The target is molybdopterin converting factor subunit 1 from unclassified Gammaproteobacteria, possibly one domain of it: MKVLFFAALRETMGQSEIEILLESPITVAALKSMIKLPNGETLNAASRTQTIMTAVDQEMVDDSAMVSVASEVAFFPPVTGG

The starting design is a 79-residue minibinder: SDDDDEEEIEKILKELFRLMVKAAKKGEKDYKERFKKLVKKKVKNKRLRRYLFKFIDIFVDYFLYRARRRREEEEEEEQ

Modelled complex:
């Protein structure tokens, strides 16, 4: 599964994309918990105070949406962050 | 409240994303500028206008990245 980061989030991650191997579908929330920022905080923890929009296969979804190995996931910068 | 503003901005951005996906899939030229002009006409608040312009640029970068990645995958399969 390809996970993409854009704009300020890409700069924070230091990468435009990562690849995650999945044997079974997981939620977007679970995916966010697998992704660590350089400060050690998970993307899920960071998203508790700011909305991080997520697209799965070019469709905006919420954190309850399911993703699989065939999915393409994109994370965008927080909506209210500058 | 800040929560209400964030939710409203999020709704606007999701709809903008949906419309831009449609334009990009159709191969419309200059859709980036068309959407920026639309936002300028419809949104009078300058701060919100700037946020929406930033996200228009971000969404275009996403669409271009996907298009390049998909082309590279097709080339690998043809080999």

The site on the target is a largely hydrophobic patch of strands carrying Leu4, Phe6, Met53 and Phe76. Loop residues Thr51, Gln58 and Met60, a few charged side chains and the tail from Pro77 to Gly82 surround it. The binder meets it with helices 1 and 3. Every structure and effect on binding here is a computational prediction, not a measurement.

## Step 1: Two glutamines

Glu6Gln and Glu10Gln in binder helix 1 perform about like the starting design in silico. Position 6 loses its hydrogen bond to the backbone of target Thr51, while position 10 gains one to that residue, perhaps an even trade. The starting design remains the current lead.

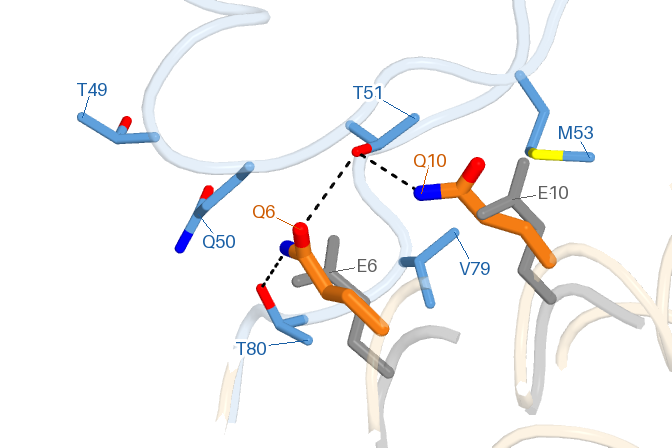
Glu6Gln and Glu10Gln near target Thr51, Met53 and Val79, with old side chains gray, new ones orange and target residues blue. These views use one predicted model apiece and draw its polar contacts as dashes; a bond that most other predictions lack is treated as absent in the text.

## Step 2: Branched side chains

Glu10Thr with Phe55Ile gives a predicted loss. Both original residues rest against target Met53. The binder's shorter Thr10 only grazes target Thr51, and its Ile55 shifts to target Val79. Reduced reach may be the cost, though the edits cannot be separated.

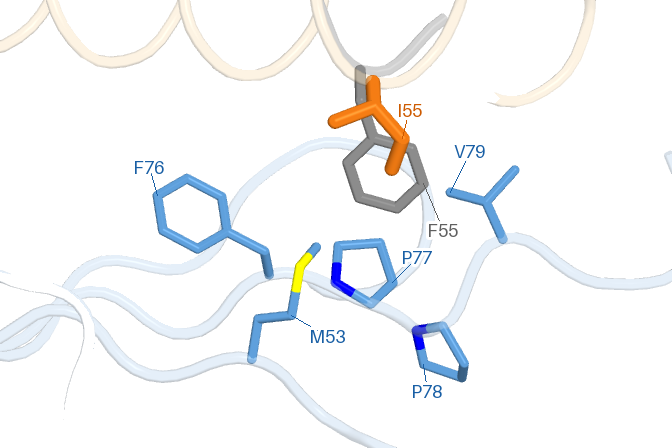
Phe55Ile beside target Met53, Phe76 and Val79.

## Step 3: Reversing charges

Glu6Lys and Arg66Glu together underperform in silico. Binder Lys6 drops the hydrogen bond to target Thr51. In helix 3, position 66 trades a salt bridge with target Glu72 for a probably repulsive pairing of negative charges.

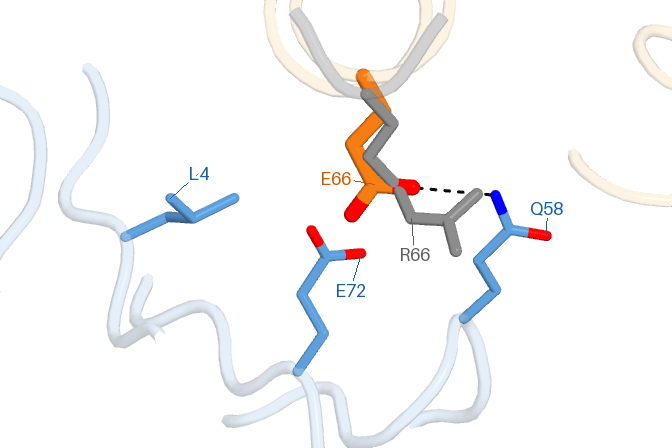
Arg66Glu near target Gln58 and Glu72.

## Step 4: Across both helices

Phe17Arg, Ile58Leu, Asp61Leu and Tyr62Arg are predicted to destabilize the complex severely. The variant cannot be placed reliably on the target. In the current lead, binder Phe17, Ile58 and Tyr62 all touch target Phe76, and binder Asp61 pairs with target Arg10. Putting arginines on this greasy surface is a plausible culprit, but no edit is isolated.

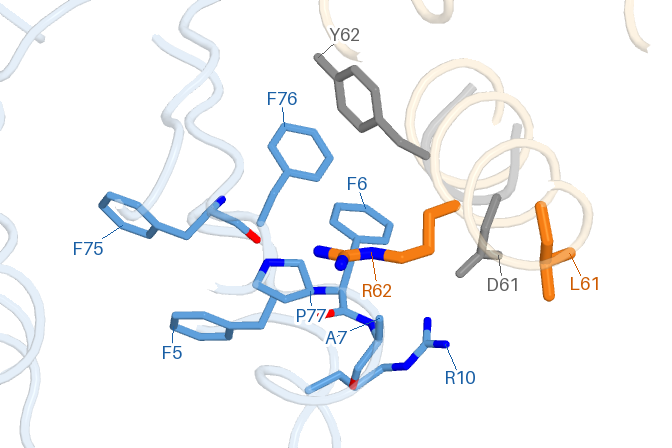
Tyr62Arg and Asp61Leu, laid onto the earlier design's pose, near target Phe6, Arg10 and Phe76.

## Step 5: Facing the tail

Tyr51Arg in binder helix 3 yields a predicted gain. The tyrosine only brushes target Thr80, whereas arginine lies against it and hydrogen-bonds to the backbone of target Val79. A long, flexible donor seems well suited to the tail's exposed carbonyls. This variant becomes the current lead.

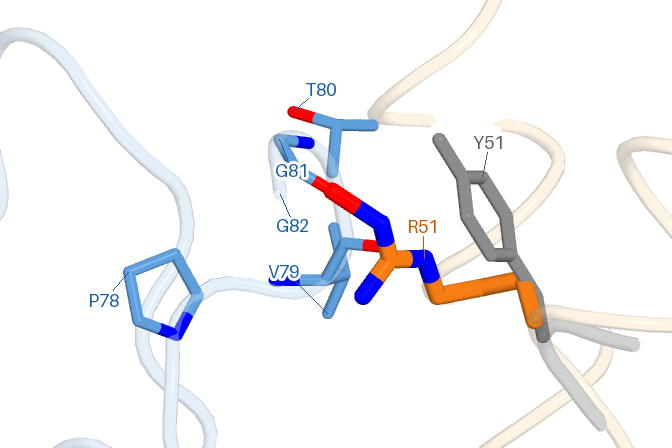
Tyr51Arg beside target Val79, Thr80 and Gly81.

## Step 6: Serine and methionine

Phe17Ser with Tyr65Met brings a large predicted loss. No dependable binding arrangement emerges. In the current lead, binder Phe17 covers target Ala55, Gln58, Met60 and Phe76, while binder Tyr65 covers target Leu4 and Phe6 and hydrogen-bonds to target Glu17. Losing either ring could be responsible.

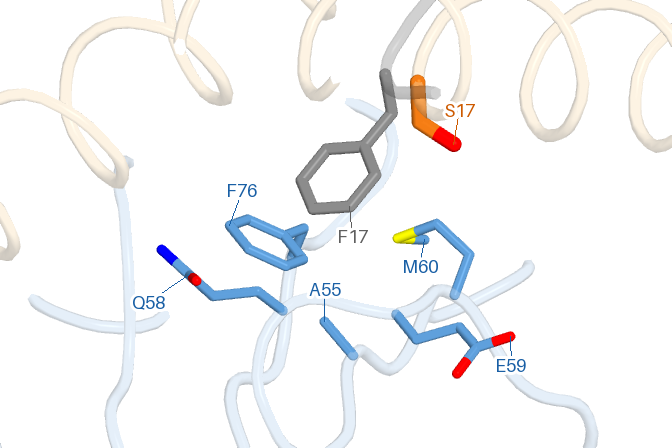
Phe17Ser near target Ala55, Gln58, Met60 and Phe76.

## Step 7: A methyl pair and a hydroxyl

Ala24Val and Phe55Tyr outperform the current lead in silico and are carried forward. Binder position 24 makes no lasting target contact either way, and the ring at 55 keeps target Val79 but leaves Met53 and Pro77. Elsewhere, binder Glu10 gains a hydrogen bond to target Thr51 and binder Arg47 reaches target Gly81. The edited residues' own contacts do not explain the result.

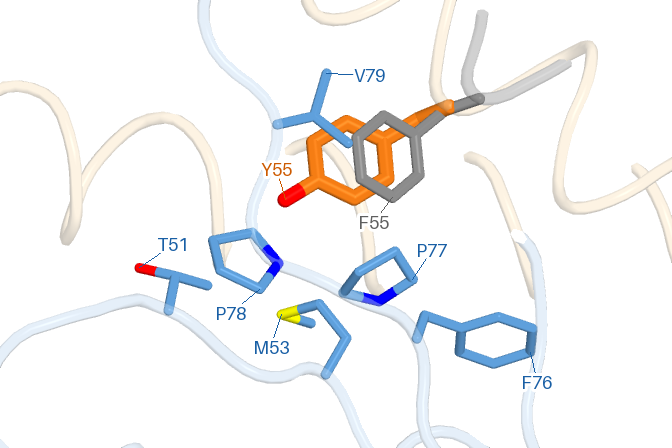
Phe55Tyr near target Met53, Pro77 and Val79.

## Step 8: Late in helix 3

Glu74Ala leaves predicted binding essentially unchanged. Neither side chain engages the target at this binder position, and the edit is not kept.

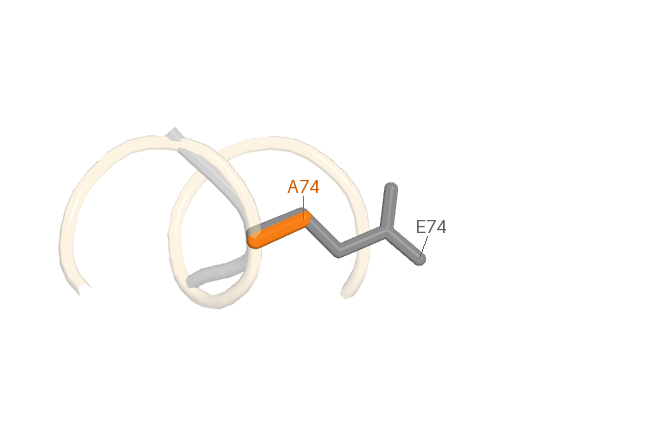
Glu74Ala, with no target residue close enough to draw.

## Step 9: Around the rim

Glu10Leu, Arg50Gly, Tyr65Phe and Arg69Lys are predicted to destabilize the complex. Binder positions 10, 50 and 65 lose hydrogen bonds to target Thr51, Gly81 and Glu17, respectively, while binder Lys69 retains a salt bridge to target Glu17. The missing polar links may add up, and glycine could also loosen the helix.

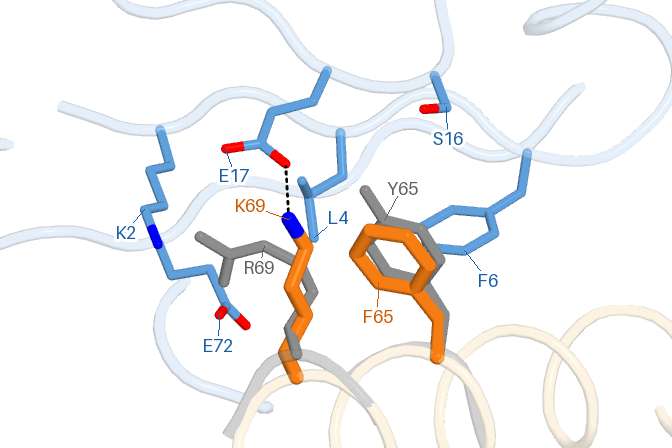
Tyr65Phe and Arg69Lys near target Leu4, Phe6 and Glu17.

## Step 10: Leucine at 66

Arg66Leu on its own underperforms in silico. The binder's leucine still leans on target Gln58 but cannot form the salt bridge to target Glu72, which probably contributes in this background.

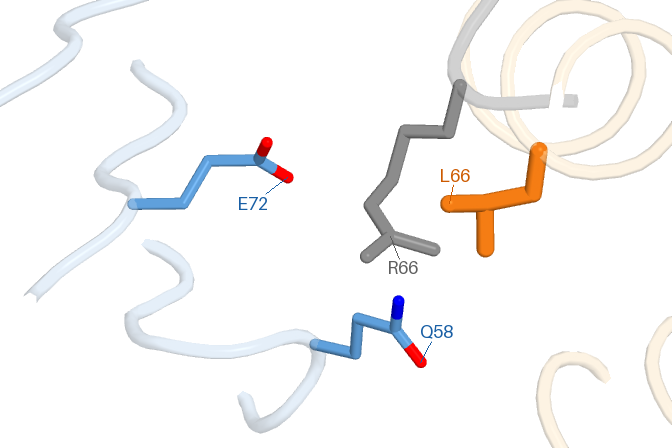
Arg66Leu beside target Gln58 and Glu72.

## Step 11: Along helix 3

Arg51Val, Asp61Ala, Phe63Val and Tyr65Phe produce a steep predicted loss. The binder gives up its hydrogen bond from 51 to the backbone of target Val79, its salt bridge from 61 to target Arg10, and its hydrogen bond from 65 to target Glu17. Binder Phe63 had little contact to lose. The nonpolar replacements likely leave these polar partners poorly satisfied.

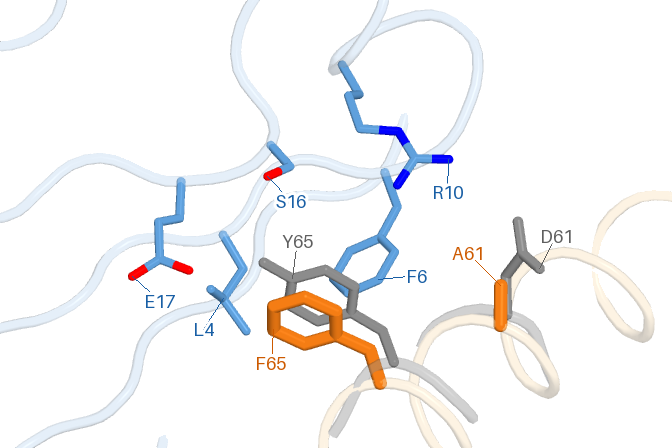
Tyr65Phe and Asp61Ala near target Phe6, Arg10 and Glu17.

## Step 12: Threonine at 55

Tyr55Thr registers a predicted loss. The binder's tyrosine sits against target Val79, while threonine only skims Val79 and Met53. This hydrophobic spot appears to need more bulk.

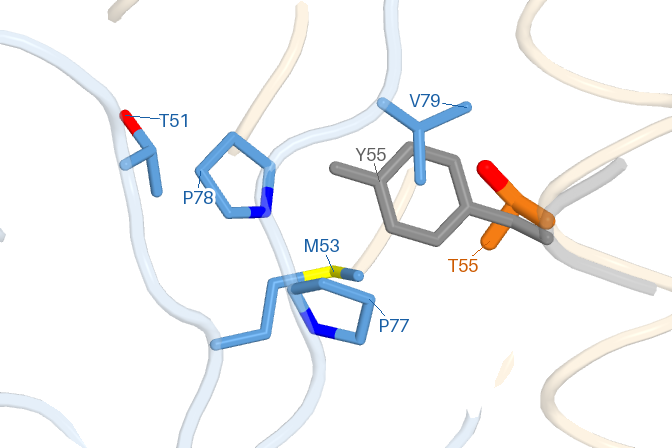
Tyr55Thr near target Met53 and Val79.

## Step 13: Near Arg10 and Gln58 of the target

Lys25Arg, Asp61Glu, Leu64Asp and Arg66Leu are predicted to stabilize the complex, making a new current lead. Binder Arg25 hydrogen-bonds to target Gln58, which lysine scarcely reached. Binder Glu61, longer than aspartate, keeps the salt bridge to target Arg10, adds a hydrogen bond to the backbone of Ala7 and touches Phe6. Binder position 64 stays clear of the target.

Binder Leu66 again forfeits the bridge to target Glu72. Since it underperforms alone, the other edits probably compensate, though none can be credited individually.

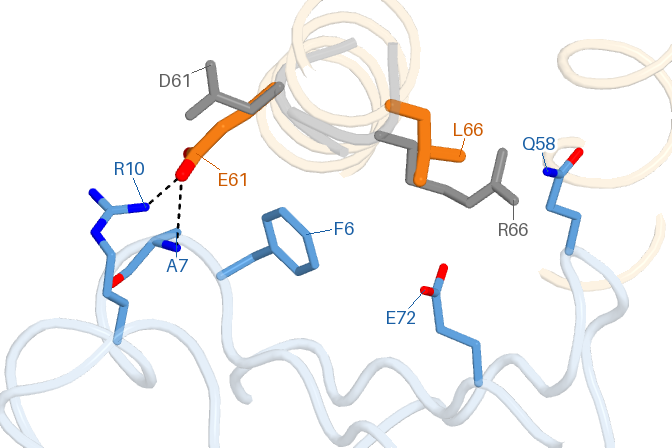
Asp61Glu and Arg66Leu near target Ala7, Arg10, Gln58 and Glu72.

## Step 14: Glutamine and lysine

Glu10Gln with Arg69Lys is neutral in silico and is not kept. Binder Gln10 preserves the contacts with target Thr51 and Met53. Binder Lys69 loses a salt bridge to target Glu72, which seems dispensable here.

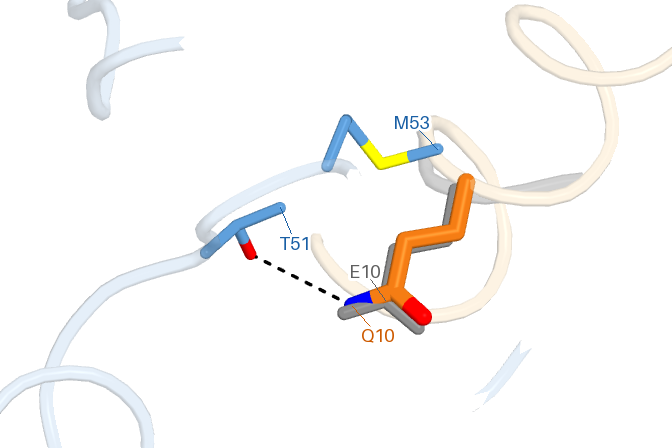
Glu10Gln beside target Thr51 and Met53.

## Step 15: Threonine at 59

Phe59Thr alone causes a large predicted loss. The binder's ring nestles against target Met60 and Phe76, and threonine holds neither. A small polar side chain probably leaves a gap in the hydrophobic center.

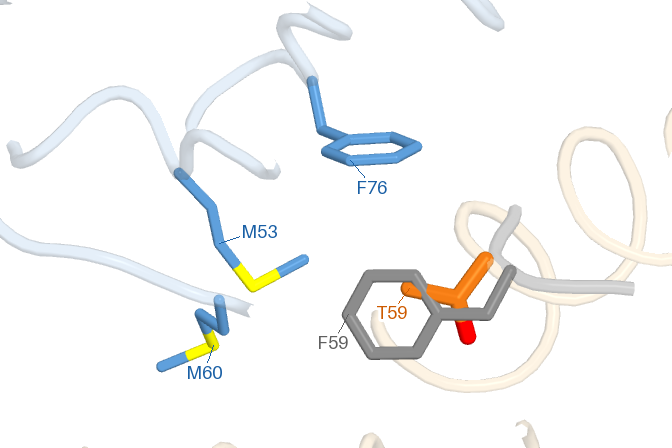
Phe59Thr near target Met53, Met60 and Phe76.

## Step 16: Conservative edits in helix 1

With Glu10Gln and Arg18Lys, predicted binding holds steady, and the current lead stays. Binder position 18 has no stable target contact, and binder Gln10 again hydrogen-bonds to target Thr51. Length and hydrogen bonding seem to matter more than charge at 10.

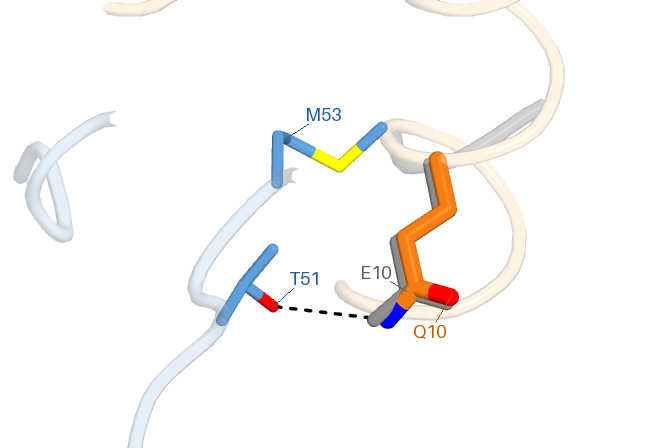
Glu10Gln next to target Thr51 and Met53.

## Step 17: Two tyrosines

Tyr55Thr plus Tyr65Arg underperforms in silico. Binder Thr55 again loosens the contact with target Val79. Binder Arg65 finds the backbone of target Phe5 and Ser16, but abandons Leu4 and Glu17 and approaches the positive Arg10. Tyr55Thr is unfavorable alone in step 12, so the arginine's share is unclear.

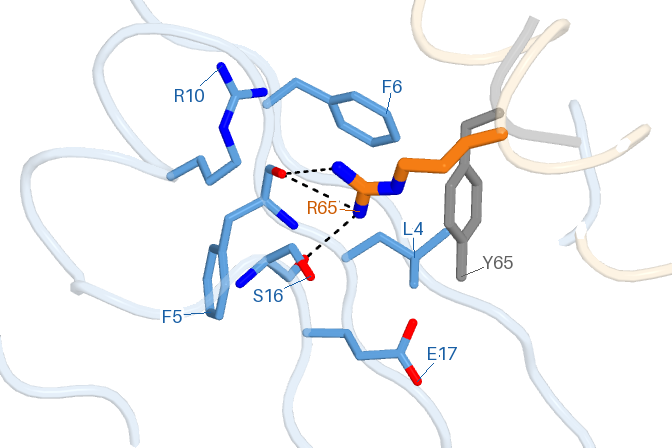
Tyr65Arg near target Leu4, Phe6, Arg10 and Glu17.

## Step 18: Proline at 46

Lys46Pro gives neither a predicted gain nor a loss and is left behind. This binder position sits off the interface, early in helix 3, where proline tends to be easier to accommodate.

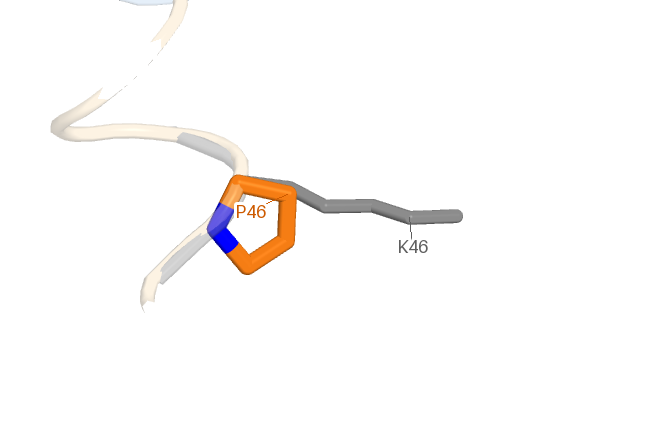
Lys46Pro, with no target residue near enough to show.

## Step 19: Two lysines

Lys14Thr and Lys54Ser match the current lead in silico and are not adopted. Binder Thr14 still touches target Met60. Binder Ser54 keeps target Val79 but loses a hydrogen bond to the backbone of Thr80, perhaps offset by a new one from binder Tyr55 to the backbone of target Val79.

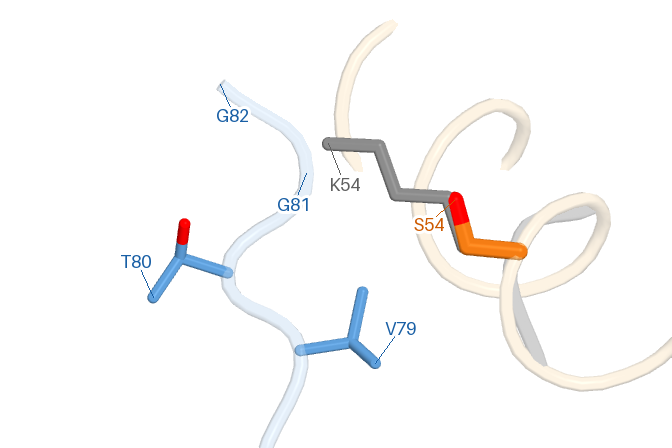
Lys54Ser beside target Val79 and Thr80.

## The final design

The best design comes from step 13 and far outperforms the start in silico, with a confidently modelled interface. It carries Ala24Val, Lys25Arg, Tyr51Arg, Phe55Tyr, Asp61Glu, Leu64Asp and Arg66Leu.

Final sequence: SDDDDEEEIEKILKELFRLMVKAVRKGEKDYKERFKKLVKKKVKNKRLRRRLFKYIDIFVEYFDYLARRRREEEEEEEQ

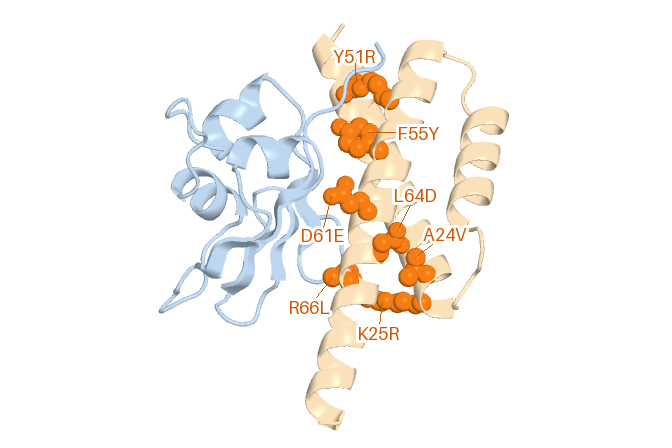
The whole final complex, with the target pale blue, the binder pale orange and side chains that differ from the start as orange spheres.

## What this target wants

The predictions favor a bulky hydrophobic center, with binder Phe17, Ile58, Phe59 and Tyr62 gathered around target Phe76. The evidence is cleanest for Phe59, since the others change only in groups. An aromatic ring at binder position 55 suits target Val79, and binder Tyr65 both covers target Leu4 and Phe6 and hydrogen-bonds to Glu17.

At the rim, they favor polar side chains with reach. These are arginine at binder position 51 for the target's tail, glutamate or glutamine at 10 for target Thr51, and an acid at 61 for target Arg10. Binder Arg25 may help at target Gln58, while Leu66 appears to be tolerated more than preferred.

The predictions argue against small polar residues in place of the central rings, removing several rim hydrogen bonds at once, and probably an acid facing target Glu72.